An antibody Fv against peptidase M15A from Synergistota

The target, peptidase M15A: MPINDIRLSPHFKLKEFQCRCCGTVKIHPMLLEALERLRELWGNPIVITSGYRCANHNREVGGAKESRHMKGFAVDVVCIASEQARVSKLAREAGFDQAIPYGVRNFIHLGVWPKD

The starting antibody Fv: VH: EVQLQESGPSLVKPSQTLSLTCSVTGDSVTSDLWSWIRKFPGNKLEYMGYISREGGTRYHPSLKSRISITRDTSKNQYYLQLNSVTTEDTATYYCASLDYDVWGAGTTVTVSS VL: DIVLTQSPATLSVTPGDSVSLSCRASQSDIKLLHWYQQKSHESPRLLIKYVKISMSGIPSRFSGSGSGTDFTLSINSVETEDFGMYFCQQDDMSPYTFGGGTKLEIK

The predicted pose of the binder on its target:
């Protein structure tokens, strides 16, 4: 049986956000809503390279001690360097307060900060 | 311009320990996930394991009892140790960073009496 | 573990033919699925990342597609330099795995 094979929204399933080392998952609704808005604004599929990270995996990949990935508040998404400026701008329109491009590695880190 | 180069013996006897070195240039051995991958005769690839930025390791479950991956930050190298080898361990061994898509040239190790 | 099953094991073609190489995953909705080429006496070379994103410098005749459990590497008009091994690889879930490979050879 596939773990986390649950559709959350028109474009995303829960498993797309799971920790790549252990399969556990956290995702805040605000992140999912912002990501759906970004998908609509961008008009192309969004591929998540990193969603939730457990403490062990976050440490392994050099993540910050208080990484939003560990709280279900962030995703890294595929984005080639030439598109990163435009996608970052759209991400802020979509409600992300973090949009950090990594041109050499072809991804953008996108984060939200829920007040609750 | 990260570069990786494997070194070590080309022949190892059964039951001995296979030890390989990967020399890293162009980046620090502490700045990425550094992997060992091997290719068997018959062109099958196996992801053996890695050493993380913090020095933690993760190994393929089938190798966990026999494998060790370590590093030496002063030499900017990381290492593979595979205990109790058999002829089934004959392969070309690669060090690699899959995130950067950088591979060493590979070193062929034959396990034979 | 996610098992990647590649078919066919060997594909014999004439330069100029167009071919499709299959990779089937044991779990659905794999997104982090990549394609490598390995020619004789060379290290693997990443061709396609994330199912369909071509790496810089890769000829346009290579393309990737697929979703769910079924993924395809297509080579439009095979050239003599394309003969060798092709592997799919996933890092969607640990342990990371490679497919068994397809040998593309001249016939």
């Amino acid at each position: 049986m596939p773990i986390n094979d649950i559709r959350l929204s028109p474009h995303f399933k829960l498993k797309e956000f799971q920790c790549r080392c252990c399969g556990t998952v956290k995702i805040h609704p605000m992140l999912l809503e912002a990501l759906e808005r970004l998908r609509e604004l961008w008009g192309n599929p969004i591929v998540i390279t990193s969603g939730y990270r457990c403490a062990n995996h976050n440490r392994e990949v050099g993540g910050a001690k208080e990484s939003r990935h560990m709280k279900g508040f962030a995703v890294d998404v595929v984005c080639i360097a030439s598109e990163q400026a435009r996608v970052s701008k759209l991400a802020r329109e979509a409600g992300f307060d973090q949009a950090i491009p990594y041109g050499v590695r072809n991804f953008i880190h996108l984060g939200v900060w829920p007040k609750d | 311009e990260v570069q990786l180069q494997e070194s070590g013996p080309s022949l190892v006897k059964p039951s001995q320990t296979l030890s390989l070195t990967c020399s890293v240039t162009g980046d620090s051995v502490t700045s990425d996930l550094w992997s060992w991958i091997r290719k068997f005769p018959g062109n099958k690839l196996e992801y053996m394991g890695y050493i993380s930025r913090e020095g933690g390791t993760r190994y393929h479950p089938s190798l966990k009892s026999r494998i060790s991956i370590t590093r030496d930050t002063s030499k900017n190298q990381y290492y593979l140790q595979l205990n109790s080898v058999t002829t089934e361990d004959t392969a070309t061994y690669y060090c690699a960073s899959l995130d950067y898509d950088v591979w060493g040239a590979g070193t062929t190790v034959t396990v034979s009496s | 573990d996610i098992v990647l099953t590649q078919s066919p094991a060997t594909l014999s073609v004439t330069p100029g033919d167009s071919v499709s190489l299959s990779c089937r995953a044991s779990q659905s909705d794999i997104k982090l699925l990549h394609w490598y080429q390995q020619k004789s006496h060379e290290s693997p070379r990443l061709l396609i990342k994330y199912v369909k994103i071509s790496m810089s410098g890769i000829p346009s005749r290579f393309s990737g597609s697929g979703s769910g459990t079924d993924f395809t590497l297509s080579i439009n008009s095979v050239e003599t330099e394309d003969f060798g091994m092709y592997f799919c690889q996933q890092d969607d879930m640990s342990p990371y795995t490679f497919g068994g490979g397809t040998k593309l050879e001249i016939k």

Binder residues carry H: for the heavy chain or L: for the light chain, and unprefixed residues belong to the target. Numbering is sequential along each chain and follows no antibody scheme. Every structure and every effect on binding here is computed, and none is measured.

At the start, the heavy chain meets a target helix bearing Arg59, Glu60 and Val61, with Arg105 nearby. Glu60 accepts a hydrogen bond from H:Tyr50 and forms a salt bridge with H:Arg58. The light chain covers the loop from Arg20 to Gly23, a charged stretch around Lys13 and Lys15, and a largely nonpolar patch of Thr49, Val78 and Ile80. Each variant is built on the running best, which is initially the starting design.

L:p.Met93Leu, in CDR-L3, yields a binder predicted to grip the target more firmly than the starting design. Methionine lies against Arg20, Cys22 and Gly23, whereas leucine keeps only Arg20. Contacts alone do not explain the gain, though a less flexible side chain may lose less freedom on binding. The change is carried forward.

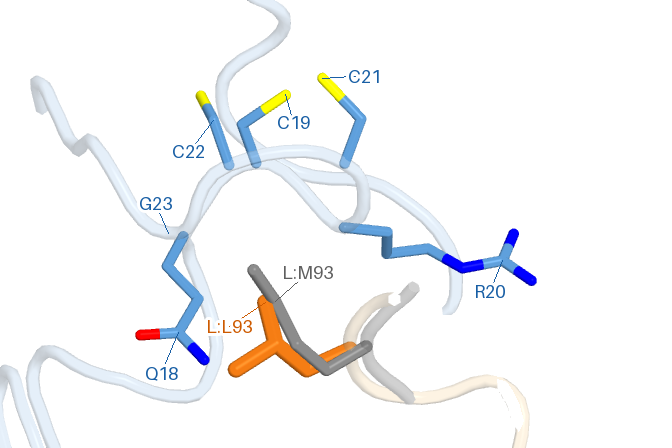
L:p.Met93Leu beside Gln18 to Gly23, with the old side chain gray, the new one orange and target residues blue. In every panel, a dashed line is a polar contact in that particular model; only those that persist from model to model count as bonds in the text.

Relative to the running best, H:p.Arg53Lys in CDR-H2 leaves the predicted association about the same. Lysine still rests on Val61, but loses arginine's hydrogen bonds to the Glu60 and Val61 backbone, along with its closeness to the like-charged Arg105. Elsewhere, L:Gln27 gains contact with Pro2 and H:Leu33 loses Glu60. These effects may cancel, and the change is not kept.

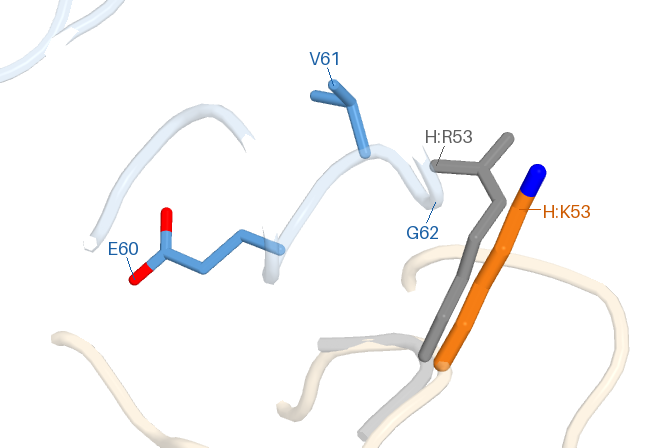
H:p.Arg53Lys with Glu60, Val61 and Gly62.

For L:p.Leu93Ile, the prediction is a large regression from the running best. Leucine sits against Arg20, but the isoleucine variant cannot be placed reliably on the target, so its contacts are unknown. Unlike leucine and methionine, isoleucine branches at the beta carbon, which may crowd the loop's backbone. Leucine stays.

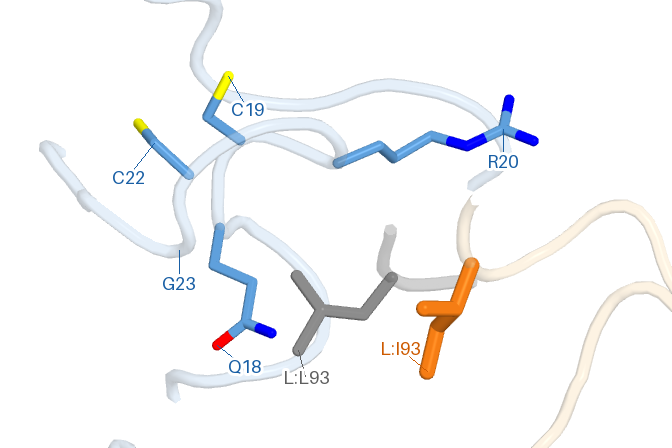
L:p.Leu93Ile with Arg20, Cys22 and Gly23.

L:p.Tyr96Trp, also in CDR-L3, gives a binder expected to hold the target less firmly than the running best. Either ring only grazes Arg20, so the contacts offer no explanation. The larger indole may fit poorly among neighboring binder residues. Tyrosine is retained.

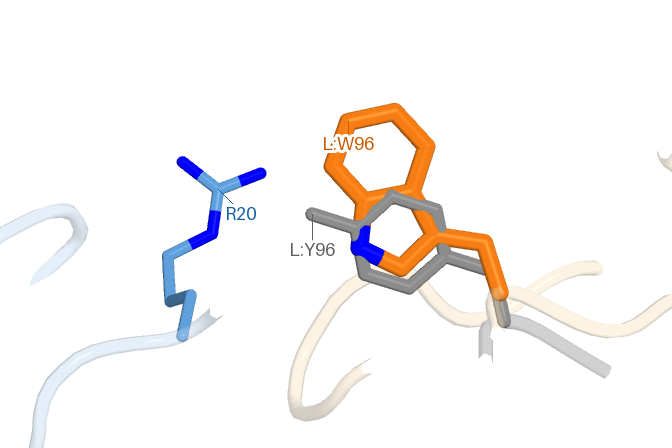
L:p.Tyr96Trp with Arg20.

Against the running best, H:p.Tyr50Gln + H:p.Arg53Asn + L:p.Ser94Tyr greatly weakens the modelled association. H:Gln50 loses tyrosine's hydrogen bond and close contact with Glu60. H:Asn53 bonds to the backbone of Gly62 in place of Glu60 and Val61. L:Tyr94 gives up serine's backbone hydrogen bond with Arg20 and its contact with Cys21.

Neighbors shift too: H:Ser52 picks up Arg59 and Val61, H:Leu33 moves from Glu60 to Val61, H:Glu54 leaves Arg59 and H:Arg58 leaves Cys21. Disturbing the hold on helix and loop together plausibly accounts for the loss, but no single change can be blamed. None is kept.

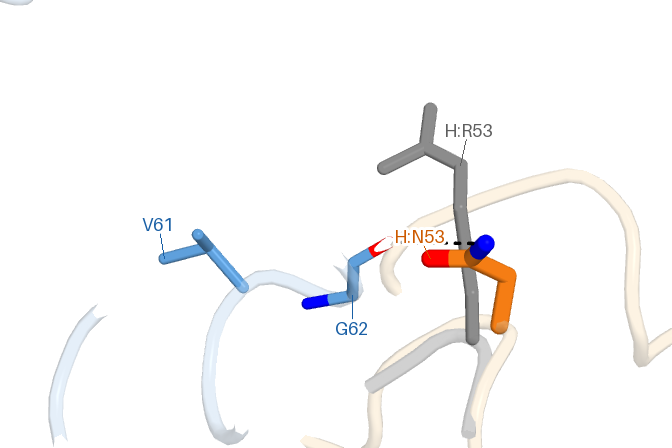
H:p.Arg53Asn with Val61 and Gly62, the old binder laid onto the new pose.

L:p.Asp92Glu, in CDR-L3, is computed to be an improvement on the running best. Aspartate makes only glancing contact with Arg20, and glutamate brushes both Arg20 and Lys15. Its extra methylene may put the negative charge in a better place near these positive residues, although no salt bridge appears. The change is carried forward.

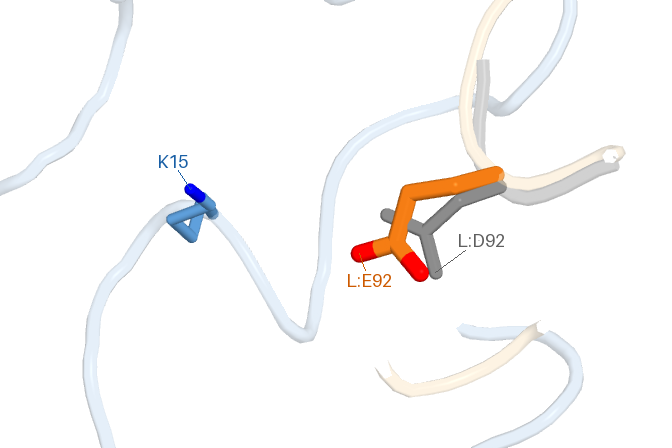
L:p.Asp92Glu with Lys15.

L:p.Ile53Leu, in CDR-L2, yields a firmer predicted grip than the running best. Isoleucine, which met Ile80 in the starting design, has no consistent target contact by this stage, while leucine lightly touches Val78 and Ile80. Branching farther from the backbone may suit this nonpolar patch, though the contact is faint. This variant becomes the running best.

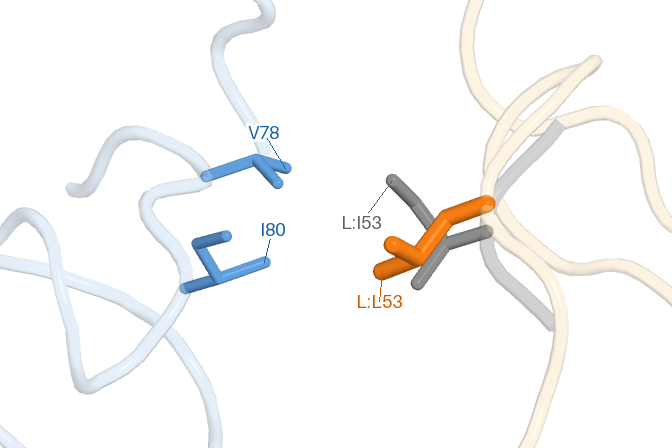
L:p.Ile53Leu with Val78 and Ile80.

Tried on this newer running best, H:p.Arg53Lys does not appreciably alter the computed association. Here lysine, like arginine, hydrogen-bonds to the backbone of Glu60 and Val61 and leans on Val61, but it reaches Glu60 through its own backbone. It also comes near Arg105, and H:Leu33 loses Glu60. The two long, positive residues seem largely interchangeable, and arginine stays.

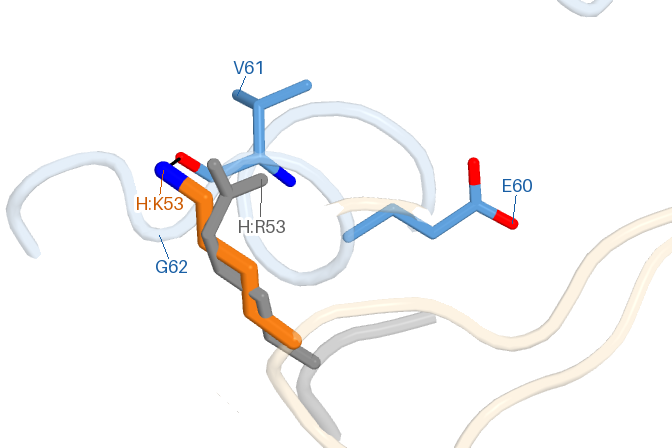
H:p.Arg53Lys beside Glu60, Val61 and Gly62.

For H:p.Ser52Gly, in CDR-H2, the prediction is an improvement on the running best. Serine presses against Glu60, which glycine hardly reaches. Next door, however, H:Arg53 now bonds to the Glu60 backbone through its own backbone and gains contact with Gly62. Removing the side chain may let the loop settle against the end of the helix, so a change can matter through its neighbors. Glycine is carried forward.

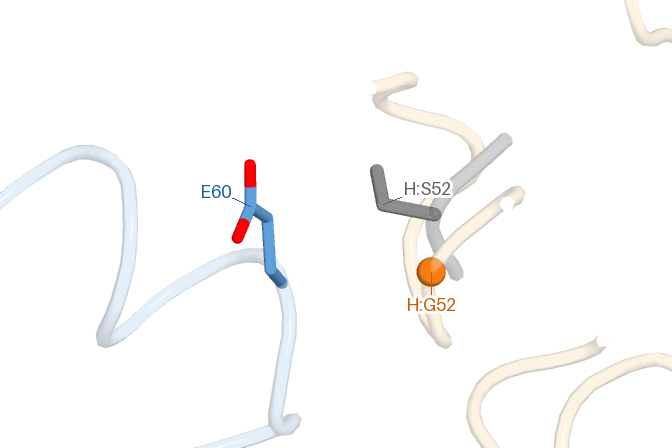
H:p.Ser52Gly with Glu60.

H:p.Glu54Asn, in the same loop, gives a binder predicted to grip about as firmly as the running best. Both side chains lie against Arg59, and L:Leu53 gains closer contact with Ile80. Glutamate forms no salt bridge with Arg59, which may be why its charge is dispensable. The running best is unchanged.

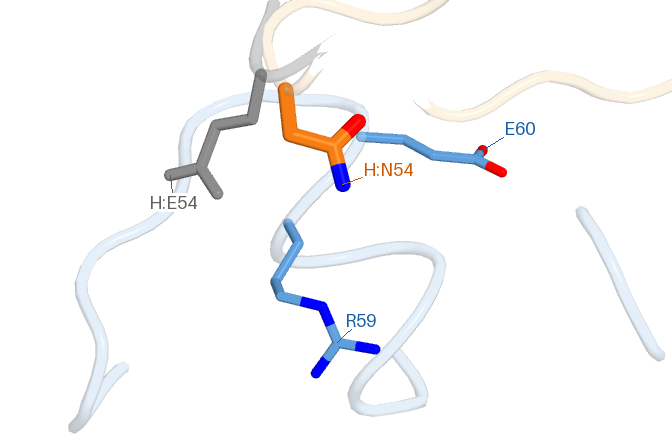
H:p.Glu54Asn with Arg59 and Glu60.

Relative to the running best, L:p.Asp91Tyr in CDR-L3 leaves the modelled association much as it is. Aspartate has a salt bridge and a backbone hydrogen bond with Arg20. Tyrosine simply lies against that residue, and L:Leu32 loses its own contact with it. Aromatic rings often pair well with arginine, which might offset the losses. Aspartate is retained.

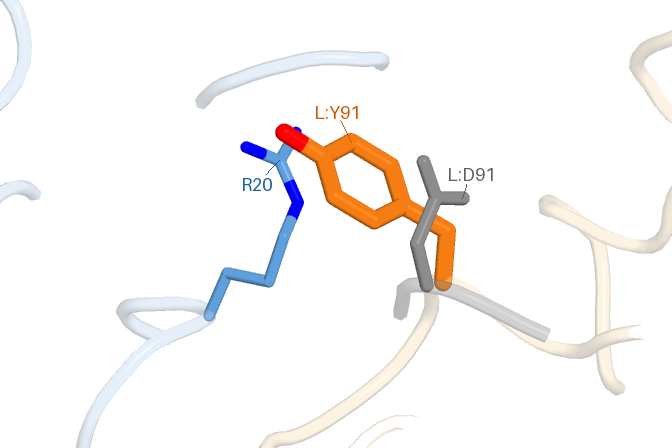
L:p.Asp91Tyr with Arg20.

H:p.Arg53Lys + H:p.Glu54Asn + H:p.Tyr100Leu comes out as a predicted improvement on the running best. H:Lys53 preserves arginine's contacts with Glu60, Val61 and Gly62, adds a hydrogen bond to the Val61 backbone, and is no longer close to Arg105. H:Asn54 stays against Arg59. In CDR-H3, H:Leu100 skims Arg105, where tyrosine had no lasting target contact. H:Leu33 loses Glu60.

The first two changes were each neutral alone, but the third is never isolated, so the gain could come from the leucine or from the combination. All three are carried forward.

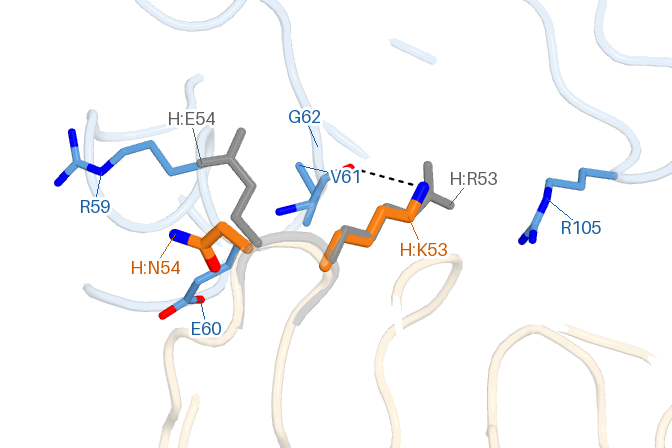
H:p.Arg53Lys + H:p.Glu54Asn with Arg59 to Gly62 and Arg105.

L:p.Lys31Gly, in CDR-L1, yields a binder expected to grip less firmly than the running best. Lysine lightly touches Glu16 and Val47, and glycine keeps only the latter. L:Tyr50 also loses Val47, while L:Leu93 gains contact with Arg20. The cost may reflect a lost attraction to the negative Glu16, or a floppier loop. Lysine stays.

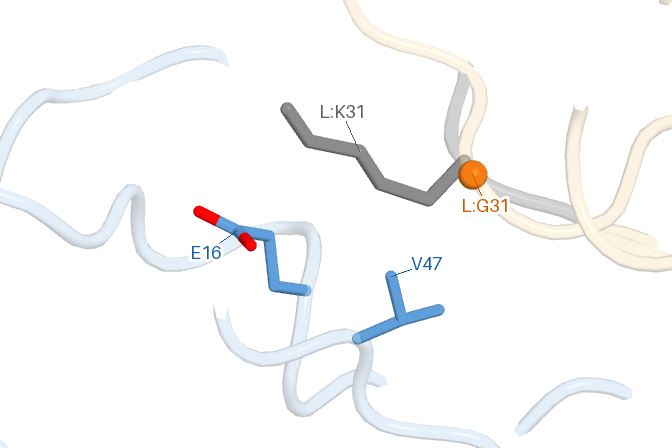
L:p.Lys31Gly with Glu16 and Val47.

Compared with the running best, L:p.Ser94Leu in CDR-L3 makes little difference to the predicted association. Leucine preserves the contact with Cys21 and the hydrogen bond with Arg20, which joins the two backbones and so needs no serine hydroxyl. Added contacts of H:Arg58 with Glu60, L:Asp29 with Lys13 and L:Leu93 with Arg20 bring no clear benefit. Serine is retained.

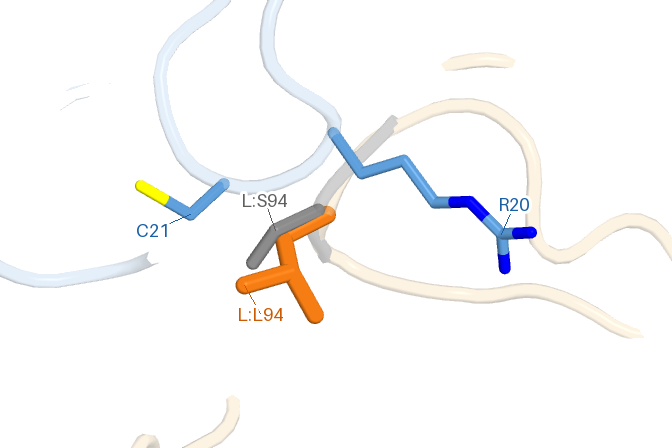
L:p.Ser94Leu with Arg20 and Cys21.

For H:p.Asp32Glu, in CDR-H1, the computed result is essentially no change from the running best. Aspartate only just reaches Arg105, whereas the longer glutamate forms a salt bridge with it, and L:Leu53 closes on Ile80. An ion pair may repay little more than the cost of shedding water and ordering its side chains. The change is not kept.

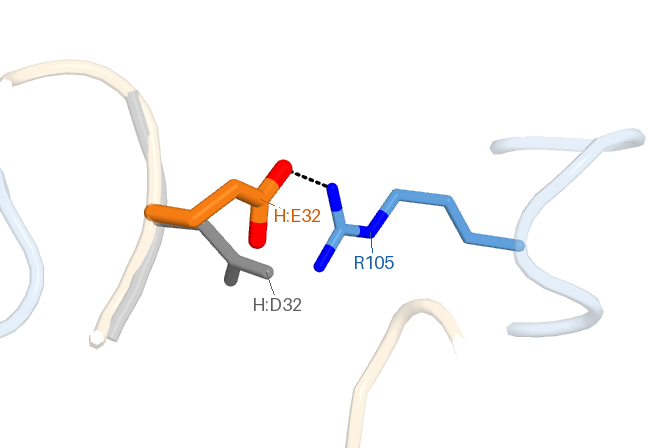
H:p.Asp32Glu with Arg105.

The best design overall carries H:p.Ser52Gly + H:p.Arg53Lys + H:p.Glu54Asn + H:p.Tyr100Leu + L:p.Ile53Leu + L:p.Asp92Glu + L:p.Met93Leu. It is predicted to bind far better than the start, and its interface is modelled with confidence.

Its sequence: VH: EVQLQESGPSLVKPSQTLSLTCSVTGDSVTSDLWSWIRKFPGNKLEYMGYIGKNGGTRYHPSLKSRISITRDTSKNQYYLQLNSVTTEDTATYYCASLDLDVWGAGTTVTVSS VL: DIVLTQSPATLSVTPGDSVSLSCRASQSDIKLLHWYQQKSHESPRLLIKYVKLSMSGIPSRFSGSGSGTDFTLSINSVETEDFGMYFCQQDELSPYTFGGGTKLEIK

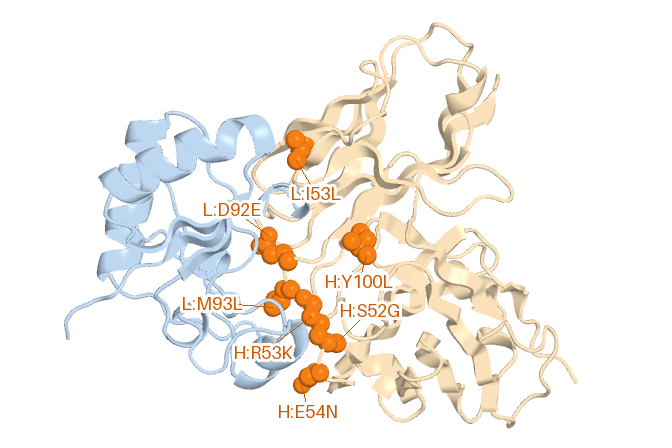
The final complex, with the target pale blue, the binder pale orange and side chains that differ from the start as orange spheres.

The predictions favor a binder that holds both the Glu60 helix and the Arg20 loop. At the helix, H:Tyr50 and H:Arg58 supply a hydrogen bond donor and a positive partner for Glu60, though neither is varied alone. Glycine is favored at H:52, while H:53 accepts either long, positive residue and H:54 needs no charge. Leucine at H:100 is supported only in combination.

At the loop, the predictions favor leucine at L:93 and glutamate at L:92, with aspartate or tyrosine facing Arg20 from L:91. Serine or leucine at L:94 preserves the backbone hydrogen bond. Farther out, leucine at L:53 suits the nonpolar patch that L:Tyr50 covers, lysine is preferred to glycine at L:31, and L:Asp29 pairs with Lys13.

The predictions disfavor isoleucine at L:93, tryptophan at L:96, and combined changes that strip hydrogen bonds from Glu60 and Arg20 together.